The target is the thioesterase subunit of surfactin synthase from Bacillales, possibly a single domain of it: MREIKLFCLPYAGGSATAIYGRWKKYLHPQIECFPIELAGRGHRFAEPLYTTWKHAVEELFDLVKPHLDGSPVAFFGYSMGSILAFELAHKMKDWNEQDPVHLFLAARAAPNRQRNRPNIHHLPDRAFLDEVMKMGGTPEEILKHQELLHLFLPVLRADFKMTETYECPAKKVELHCDLSALGGVEDRISREDLLAWSSYTKGNTSVHLFDGSHFFIHEHTEGMIHLIHQKLLHPSLV

The starting binder is a nanobody of 112 residues: EVQLVESGGGLVQAGGSLRLSCVASGIILSLSWNAWYRQPPGNERDWVATIVADVKKYADSVKGRFTVSRDNAKNTLYLQMNSLEPEDTATYYCWDLDNNIWGQGTLVTVSS

Folding the sequences together gives this model.
């Protein structure tokens, strides 16, 4: 059976293995899911955190590289993970001239769109967490306890710093894959912000909206798996 | 479906011990932040203990008396509670942070 390798990147503060591990039971057997775990979380909790997106992408590509054997490759990224997925796709093309067969970029405006909120990663702890709470996704139960804040806050701050300091570098080569941009209907990221990803590939870009706000991933697992199947698999298998 | 199910609660006299279990299905506990919380009667849920990778942390009120652990082969989170006090009376919940899933709770009652 021919396998397509799907590399999955998490949102800020998230563990790829925890989030995407549950996808493996829903994915078609022809798709092999590779959650790409960032340092400082999950089974890598004790490892030093990234402070720049550039070093993160370099280290994360070392995790991807051993799996690159000429098989078809796709990337799925969510929010922060969309930036990482996009940069990893370019890193792969620079390294072995392989285009991905598809990019799934969720909950993140294309890099040529103006960001719609100020940087917060420099704020004092309380102010930073207050701003993160406004975005959702961080349970209030963690925010009430200093012991938990000590464990969670550094990871979250490092991830926000990477996301907020990202400036898309000039690319030596163009991607030619099709791209699916995913968003929440109630999120602050507009359809136009998502469609702007079309400037970053010569392939076709489609926009897919799901009910919910920024963290629609948790409520639409089956819908997103269905989309992945439709884009990656032969129509007779879908 | 994703589910966390606690068990092991009951009535115990002060100074006694209990071991709570939380069995997960649909997720892999060893890949995530796991925690125990408790809700005393008439109060809000309050943090008890956390395990992530090999790191364990405890609320001050339970340090030295409670131990959190995980059996990866059984996909089960445990809370060993020793030297129980009446103030430990609560419904105990397990929680998986990365998936934001709570169990239904198990009642612990500590009599004086």
């Amino acid at each position: 059976m021919r396998e397509i390798k799907l590399f999955c990147l998490p949102y800020a503060g998230g563990s790829a293995t925890a989030i995407y591990g549950r996808w493996k039971k829903y994915l078609h057997p022809q798709i092999e899911c590779f959650p790409i775990e960032l340092a400082g979380r999950g089974h890598r909790f004790a490892e030093p955190l990234y402070t720049t997106w550039k070093h993160a992408v370099e280290e994360l590509f070392d995790l991807v590289k051993p799996h690159l054997d000429g098989s078809p490759v796709a990337f799925f990224g969510y929010s922060m993970g969309s930036i990482l997925a996009f940069e990893l796709a370019h890193k792969m093309k620079d390294w072995n001239e392989q285009d991905p067969v598809h990019l799934f970029l969720a909950a993140r405006a294309a890099p040529n769109r103006q960001r719609n909120r100020p940087n917060i990663h420099h704020l004092p702890d309380r102010a930073f967490l207050d701003e993160v709470m406004k975005m959702g996704g961080t349970p209030e139960e963690i925010l009430k306890h200093q012991e938990l804040l000590h464990l969670f806050l550094p990871v979250l701050r490092a991830d926000f710093k990477m996301t907020e300091t990202y400036e898309c570098p000039a690319k030596k080569v163009e991607l030619h894959c099709d791209l699916s941009a995913l968003g929440g209907v109630e999120d602050r990221i507009s359809r136009e912000d998502l469609l702007a990803w079309s400037s970053y590939t010569k392939g076709n870009t489609s926009v897919h909206l799901f009910d919910g706000s920024h963290f629609f991933i948790h409520e639409h697992t089956e819908g997103m798996i269905h989309l992945i199947h439709q884009k990656l698999l032969h129509p007779s298998l879908v | 479906e994703v589910q966390l199910v606690e068990s092991g609660g009951g009535l115990v006299q002060a100074g006694g011990s209990l071991r709570l279990s939380c069995v997960a299905s649909g997720i892999i506990l060893s890949l995530s932040w796991n925690a125990w919380y408790r809700q005393p009667p008439g109060n809000e849920r309050d943090w008890v203990a956390t395990i992530v990778a090999d790191v364990k942390k405890y609320a001050d009120s339970v340090k030295g008396r409670f131990t959190v652990s995980r059996d990866n082969a059984k996909n089960t989170l445990y809370l060993q509670m020793n030297s129980l006090e009446p103030e430990d009376t609560a419904t105990y919940y397990c929680w998986d942070l990365d998936n934001n899933i709570w169990g239904q709770g198990t009642l612990v009652t500590v009599s004086s």

The site combines two parts of the target. One runs from P139 to F152 and offers greasy side chains such as I142, L148 and L151 among charged ones. The other includes the stretch from Y11 to R22 and the loop from R41 to F45. At the start, the binder's framework lies against the target's E141 to L148, CDR2 reaches F45, and CDR1 and CDR3 each touch both parts. Numbering runs sequentially along each chain and follows no antibody scheme.

Nothing here is measured in a lab: every structure and every outcome is computed. Each candidate is built from, and compared with, the incumbent, meaning the best design so far.

How does G26N/L97G rate: better binder, worse binder, or equivalent?

It is predicted to be worse, and the incumbent stays. The binder's G26, in CDR1, only grazes the target's R22, while its L97, in CDR3, rests on the target's I142. The candidate has no reliable modelled pose, so its contacts are unknown. Glycine at 97 removes a hydrophobic side chain and may loosen the loop, but asparagine at 26 could also contribute.

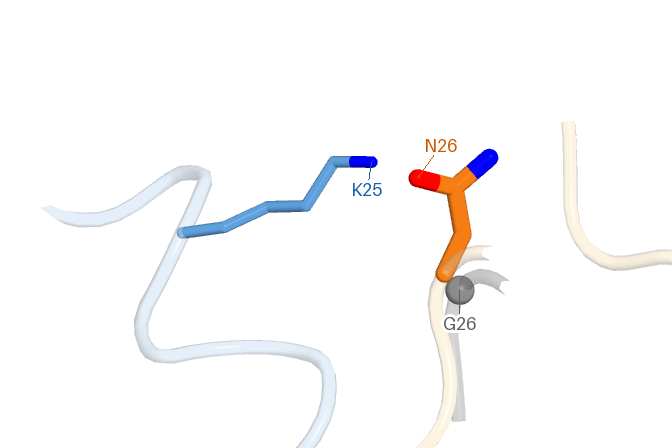
G26N near the target's K25, with the candidate laid onto the earlier design's pose, the old side chain in gray, the new one in orange and the target's residues in blue. Throughout, dashed lines are the polar contacts of just the one model drawn; a bond that most other predictions lack is treated as absent in the text.

Would L31D hurt the binder's grip on the target?

No, it is predicted to improve it, and L31D is carried forward. In CDR1, the binder's L31 touches the target's T17 and makes a backbone hydrogen bond to S15. Aspartate keeps both and also meets the target's A18, whose backbone gains a hydrogen bond from the binder's N99. A short polar side chain may suit this polar patch better than leucine and let the neighbouring loops settle closer.

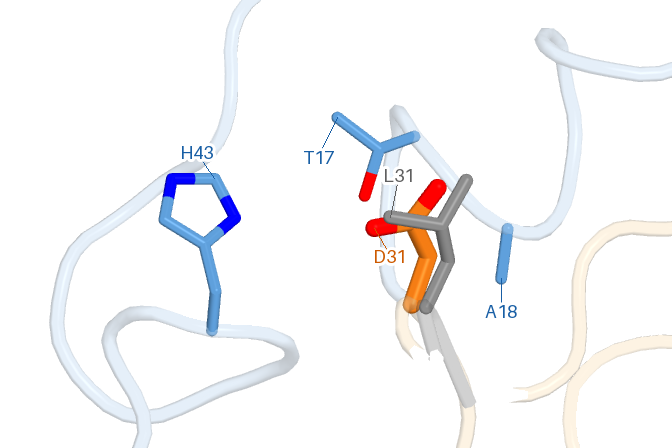
L31D with the target's T17, A18 and H43.

If the incumbent acquires D31L/W95T, which way does binding move?

Far downward, the prediction says, so neither change is kept. The incumbent's D31 sits against the target's S15, T17 and A18, and its W95, in CDR3, covers P139 and I142. No convincing pose emerges for the candidate. Since the starting design docks with leucine at 31, suspicion falls on the short, polar threonine, which is probably a poor stand-in for tryptophan beside that hydrophobic pair. Some of the drop may simply come from undoing L31D.

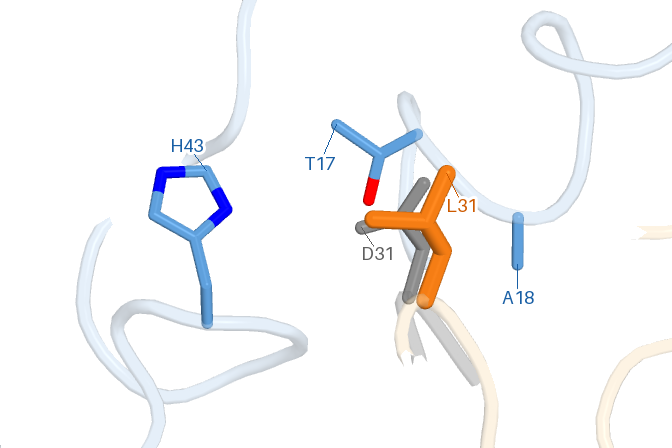
D31L with the target's T17, A18 and H43.

Does Y58I tend to improve binding or spoil it?

It seems to do neither in the prediction, and tyrosine stays. The binder's position 58 belongs to CDR2, but neither side chain makes lasting contact with the target, so there is presumably little to gain or lose.

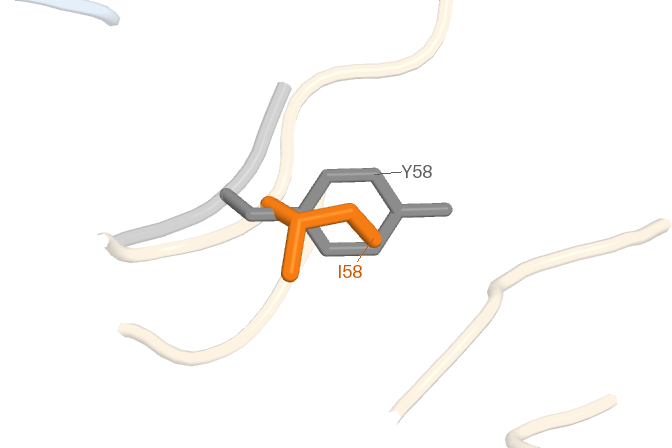
Y58I, with no target residue close enough to be drawn.

Is W33F better, worse or equivalent?

It is computed to be equivalent, leaving the incumbent in place. The binder's W33, in CDR1, lies on the target's L148, L151 and F152. The smaller phenylalanine gives up L148 but holds the other two, while the binder's L97 picks up the target's P139. Either aromatic ring appears able to cover the main part of this greasy helix face.

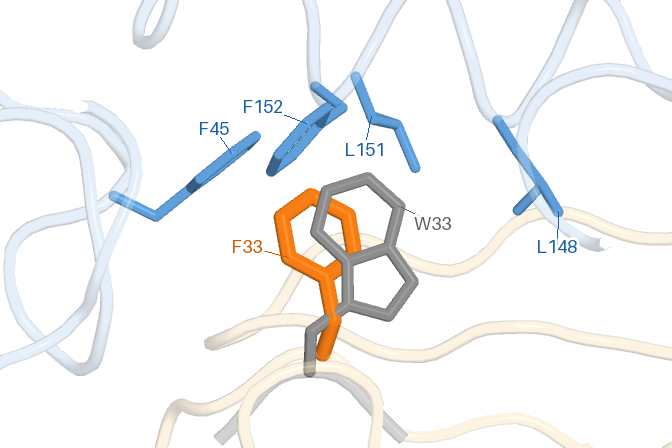
W33F with the target's F45, L148, L151 and F152.

Would D98Y weaken the binder's hold?

No, it is predicted to strengthen it greatly, and this candidate becomes the incumbent. The binder's D98, in CDR3, touches the target's A18 and forms hydrogen bonds involving the backbone with Y11 and S15. Tyrosine trades those bonds for packing against S15 and A18 and a hydrogen bond to the backbone of the target's G42. Its length and polar tip plausibly let it tie two target segments together. An unfavourable approach between two acids, the binder's D60 and the target's E147, also disappears.

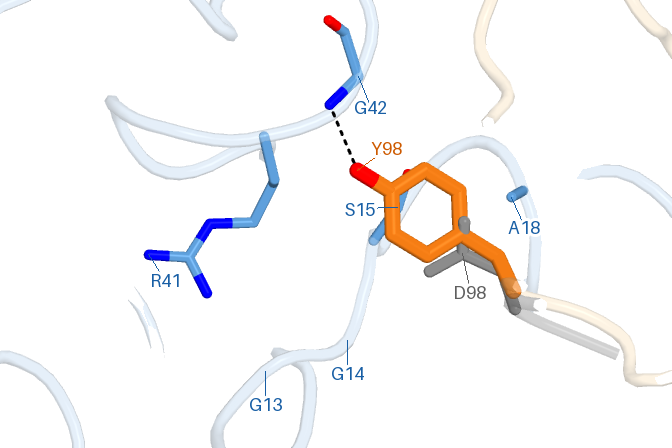
D98Y with the target's G13, G14, S15, A18, R41 and G42.

Suppose the incumbent takes on L97F/N99L: where does binding go?

Upward, according to the prediction, and both CDR3 changes are carried forward. The binder's L97 touches the target's I142 and F152, and phenylalanine extends that coverage to P139. The binder's N99 hydrogen bonds to the target's R22 and the backbone of A18, whereas leucine simply leans on A18. A salt bridge also forms between the binder's E44 and the target's K144. Extra hydrophobic contact may outweigh the lost hydrogen bonds, though the credit cannot be divided between the changes.

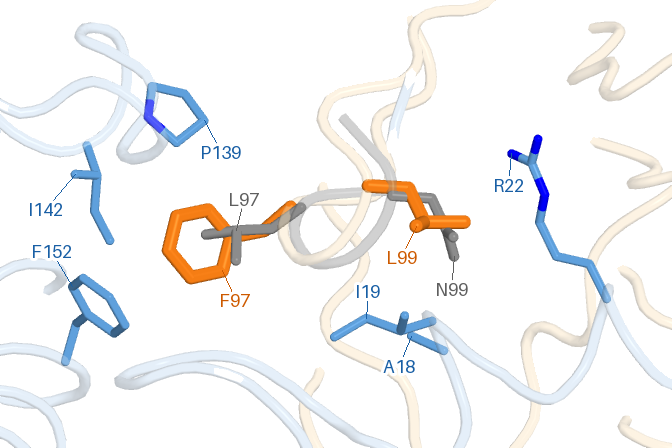
L97F/N99L with the target's A18, I19, R22, P139, I142 and F152.

Is W95M likely to help binding or harm it?

Neither, as modelled, so tryptophan remains. The binder's W95 now rests on the target's P139 and E141, while methionine only brushes P139. The binder's F97 exchanges the target's P139 and F152 for L148, its D31 gains a backbone hydrogen bond to T17, and its E44 loses the salt bridge. These shifts do not clearly explain the even result. Set beside the earlier threonine candidate, they hint that a long nonpolar side chain suffices at 95.

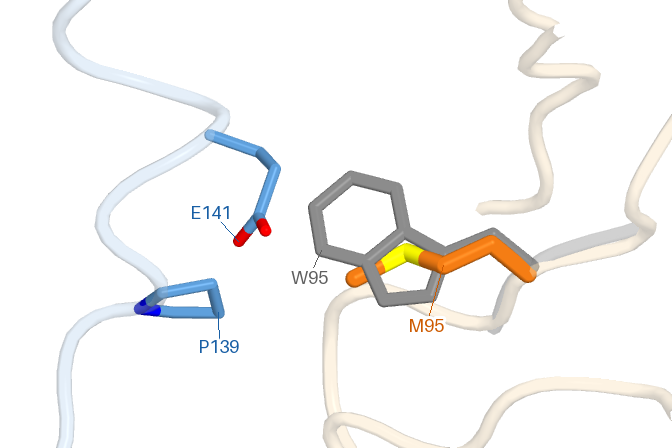
W95M with the target's P139 and E141.

What is the verdict on Y98L: better, worse or equivalent?

Far worse, by prediction, and the change is dropped. The binder's Y98 lies against the target's S15 and A18 and bonds to the G42 backbone. With leucine, no dependable pose is found. Leucine has neither tyrosine's reach nor a polar group, and even aspartate allows a pose here, so a merely greasy side chain seems a poor match for this backbone-rich spot.

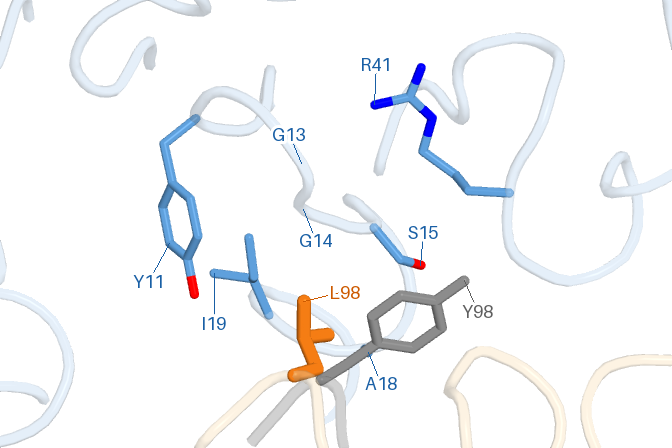
Y98L with the target's Y11, G13, G14, S15, A18, I19 and R41.

Would V52S/F97L hurt the grip?

Yes, it is expected to weaken binding, and the incumbent stands. In CDR2, the binder's residue 52 touches the target's F45 as either valine or serine, though serine offers the ring less nonpolar surface. Leucine at 97 keeps the target's I142 and F152 but loses P139. The binder's E44 also loses its salt bridge, and its D60 again approaches the target's like-charged E147. Either change, or both, could be responsible.

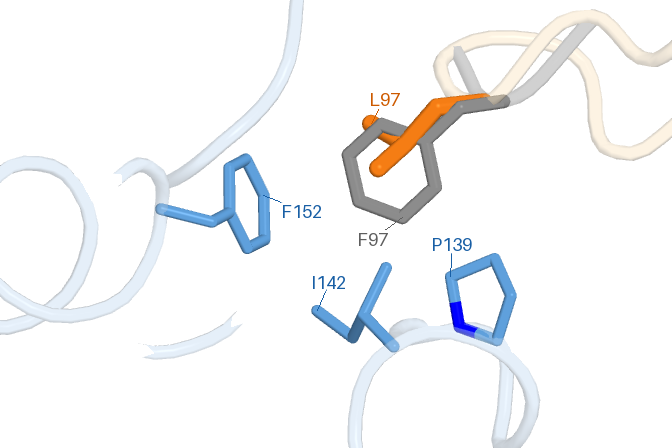
F97L with the target's P139, I142 and F152.

If the incumbent picks up Y98F, in which direction does binding move?

Sharply downward in the prediction, so tyrosine is retained. Phenylalanine still packs against the target's S15 and A18 and adds G14, and the binder's A53 gains contact with the target's F45. The hydrogen bond to G42, however, is gone. Since the two side chains differ only by a hydroxyl, this is the clearest evidence that the polar tip matters and that extra packing does not replace it.

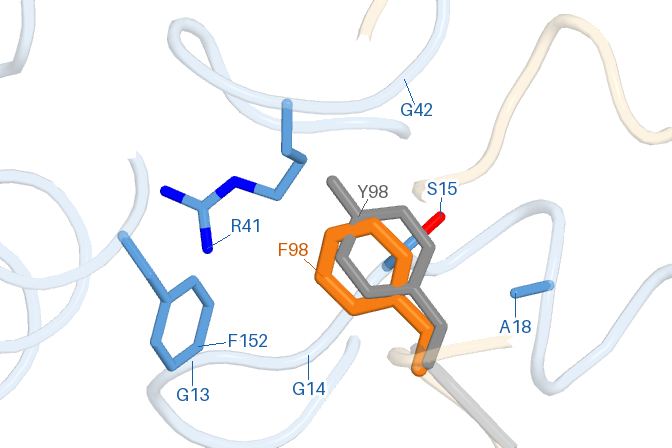
Y98F with the target's G13, G14, S15, A18, R41, G42 and F152.

Does D31E/Y98D tend to improve or spoil binding?

It is predicted to spoil it badly, and neither change survives. In this incumbent, the binder's D31 touches the target's H43. The longer glutamate adds a hydrogen bond to H43 and reaches T17. Aspartate at 98 keeps only the target's A18, giving up S15 and the G42 bond. Given the other results at 98, losing tyrosine is the likelier cause, while glutamate's own effect remains unknown.

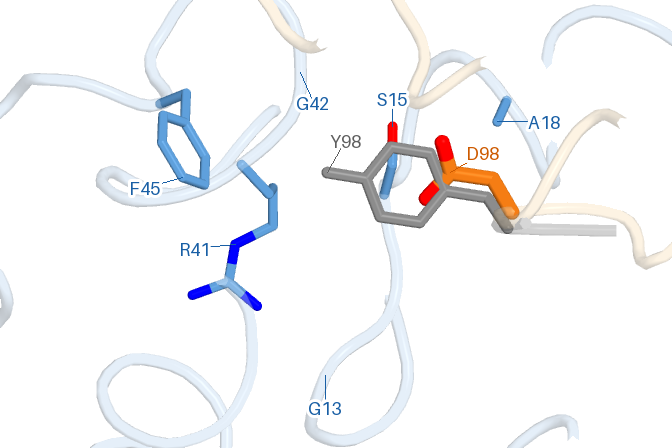
Y98D with the target's G13, S15, A18, R41, G42 and F45.

Does V52W come out better, worse or equivalent?

Its predicted binding is far worse, so valine stays. Valine touches only the target's F45, whereas tryptophan also reaches R41 and L151. The binder's W33 and A53 gain contact with the target's L148 and F45 respectively. Yet the binder's Y98 loses its bond to the target's G42. The bulky ring probably crowds that loop and disturbs an interaction worth more than the added packing.

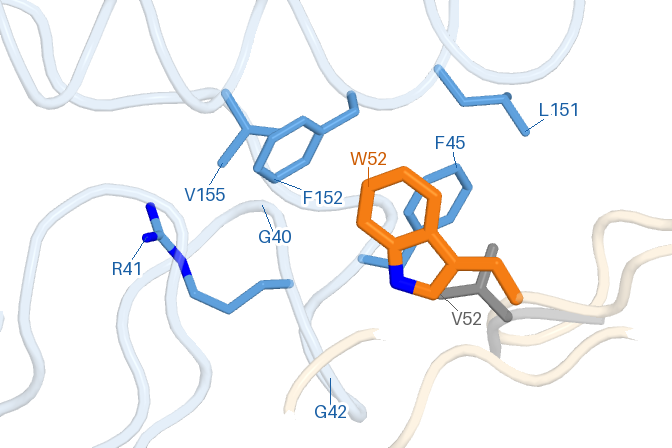
V52W with the target's G40, R41, G42, F45, L151, F152 and V155.

Would F97M loosen the binder's hold?

No, predicted binding holds steady, and the incumbent is unchanged. Methionine touches the same target residues as phenylalanine: P139, I142 and F152. This patch appears to need hydrophobic reach more than it needs an aromatic ring.

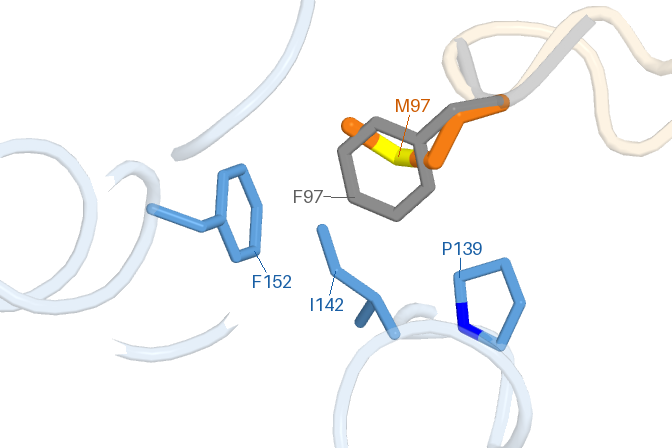
F97M with the target's P139, I142 and F152.

The best design overall carries L31D/L97F/D98Y/N99L. It has a confidently modelled interface and is predicted to bind far better than the start: EVQLVESGGGLVQAGGSLRLSCVASGIILSDSWNAWYRQPPGNERDWVATIVADVKKYADSVKGRFTVSRDNAKNTLYLQMNSLEPEDTATYYCWDFYLNIWGQGTLVTVSS

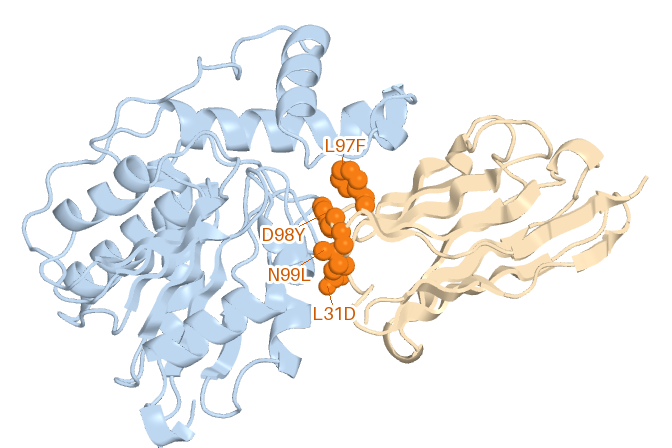
The whole final complex, with the target in pale blue, the binder in pale orange and the side chains that differ from the start as orange spheres.

What does this target want from a binder?

Above all, the predictions favor tyrosine at the binder's position 98, packed against the target's S15 and A18 and hydrogen bonded to the G42 backbone. They favor phenylalanine or methionine at 97 over the target's P139, I142 and F152, tryptophan or methionine at 95, and tryptophan or phenylalanine at 33 against L151 and F152. Aspartate is preferred to leucine at 31, and compact valine suits 52 beside the target's F45. Leucine at 99 is supported only in company with F97. The binder's Y37, D46, W47 and W102 supply framework contacts along the target's E141 to L148, though their importance is untested.

The predictions argue against replacing Y98 or putting bulk at 52 and, less certainly because these changes come in pairs, against small side chains at 95 and 97. Added contacts do not appear to compensate for losing the bond to the target's G42.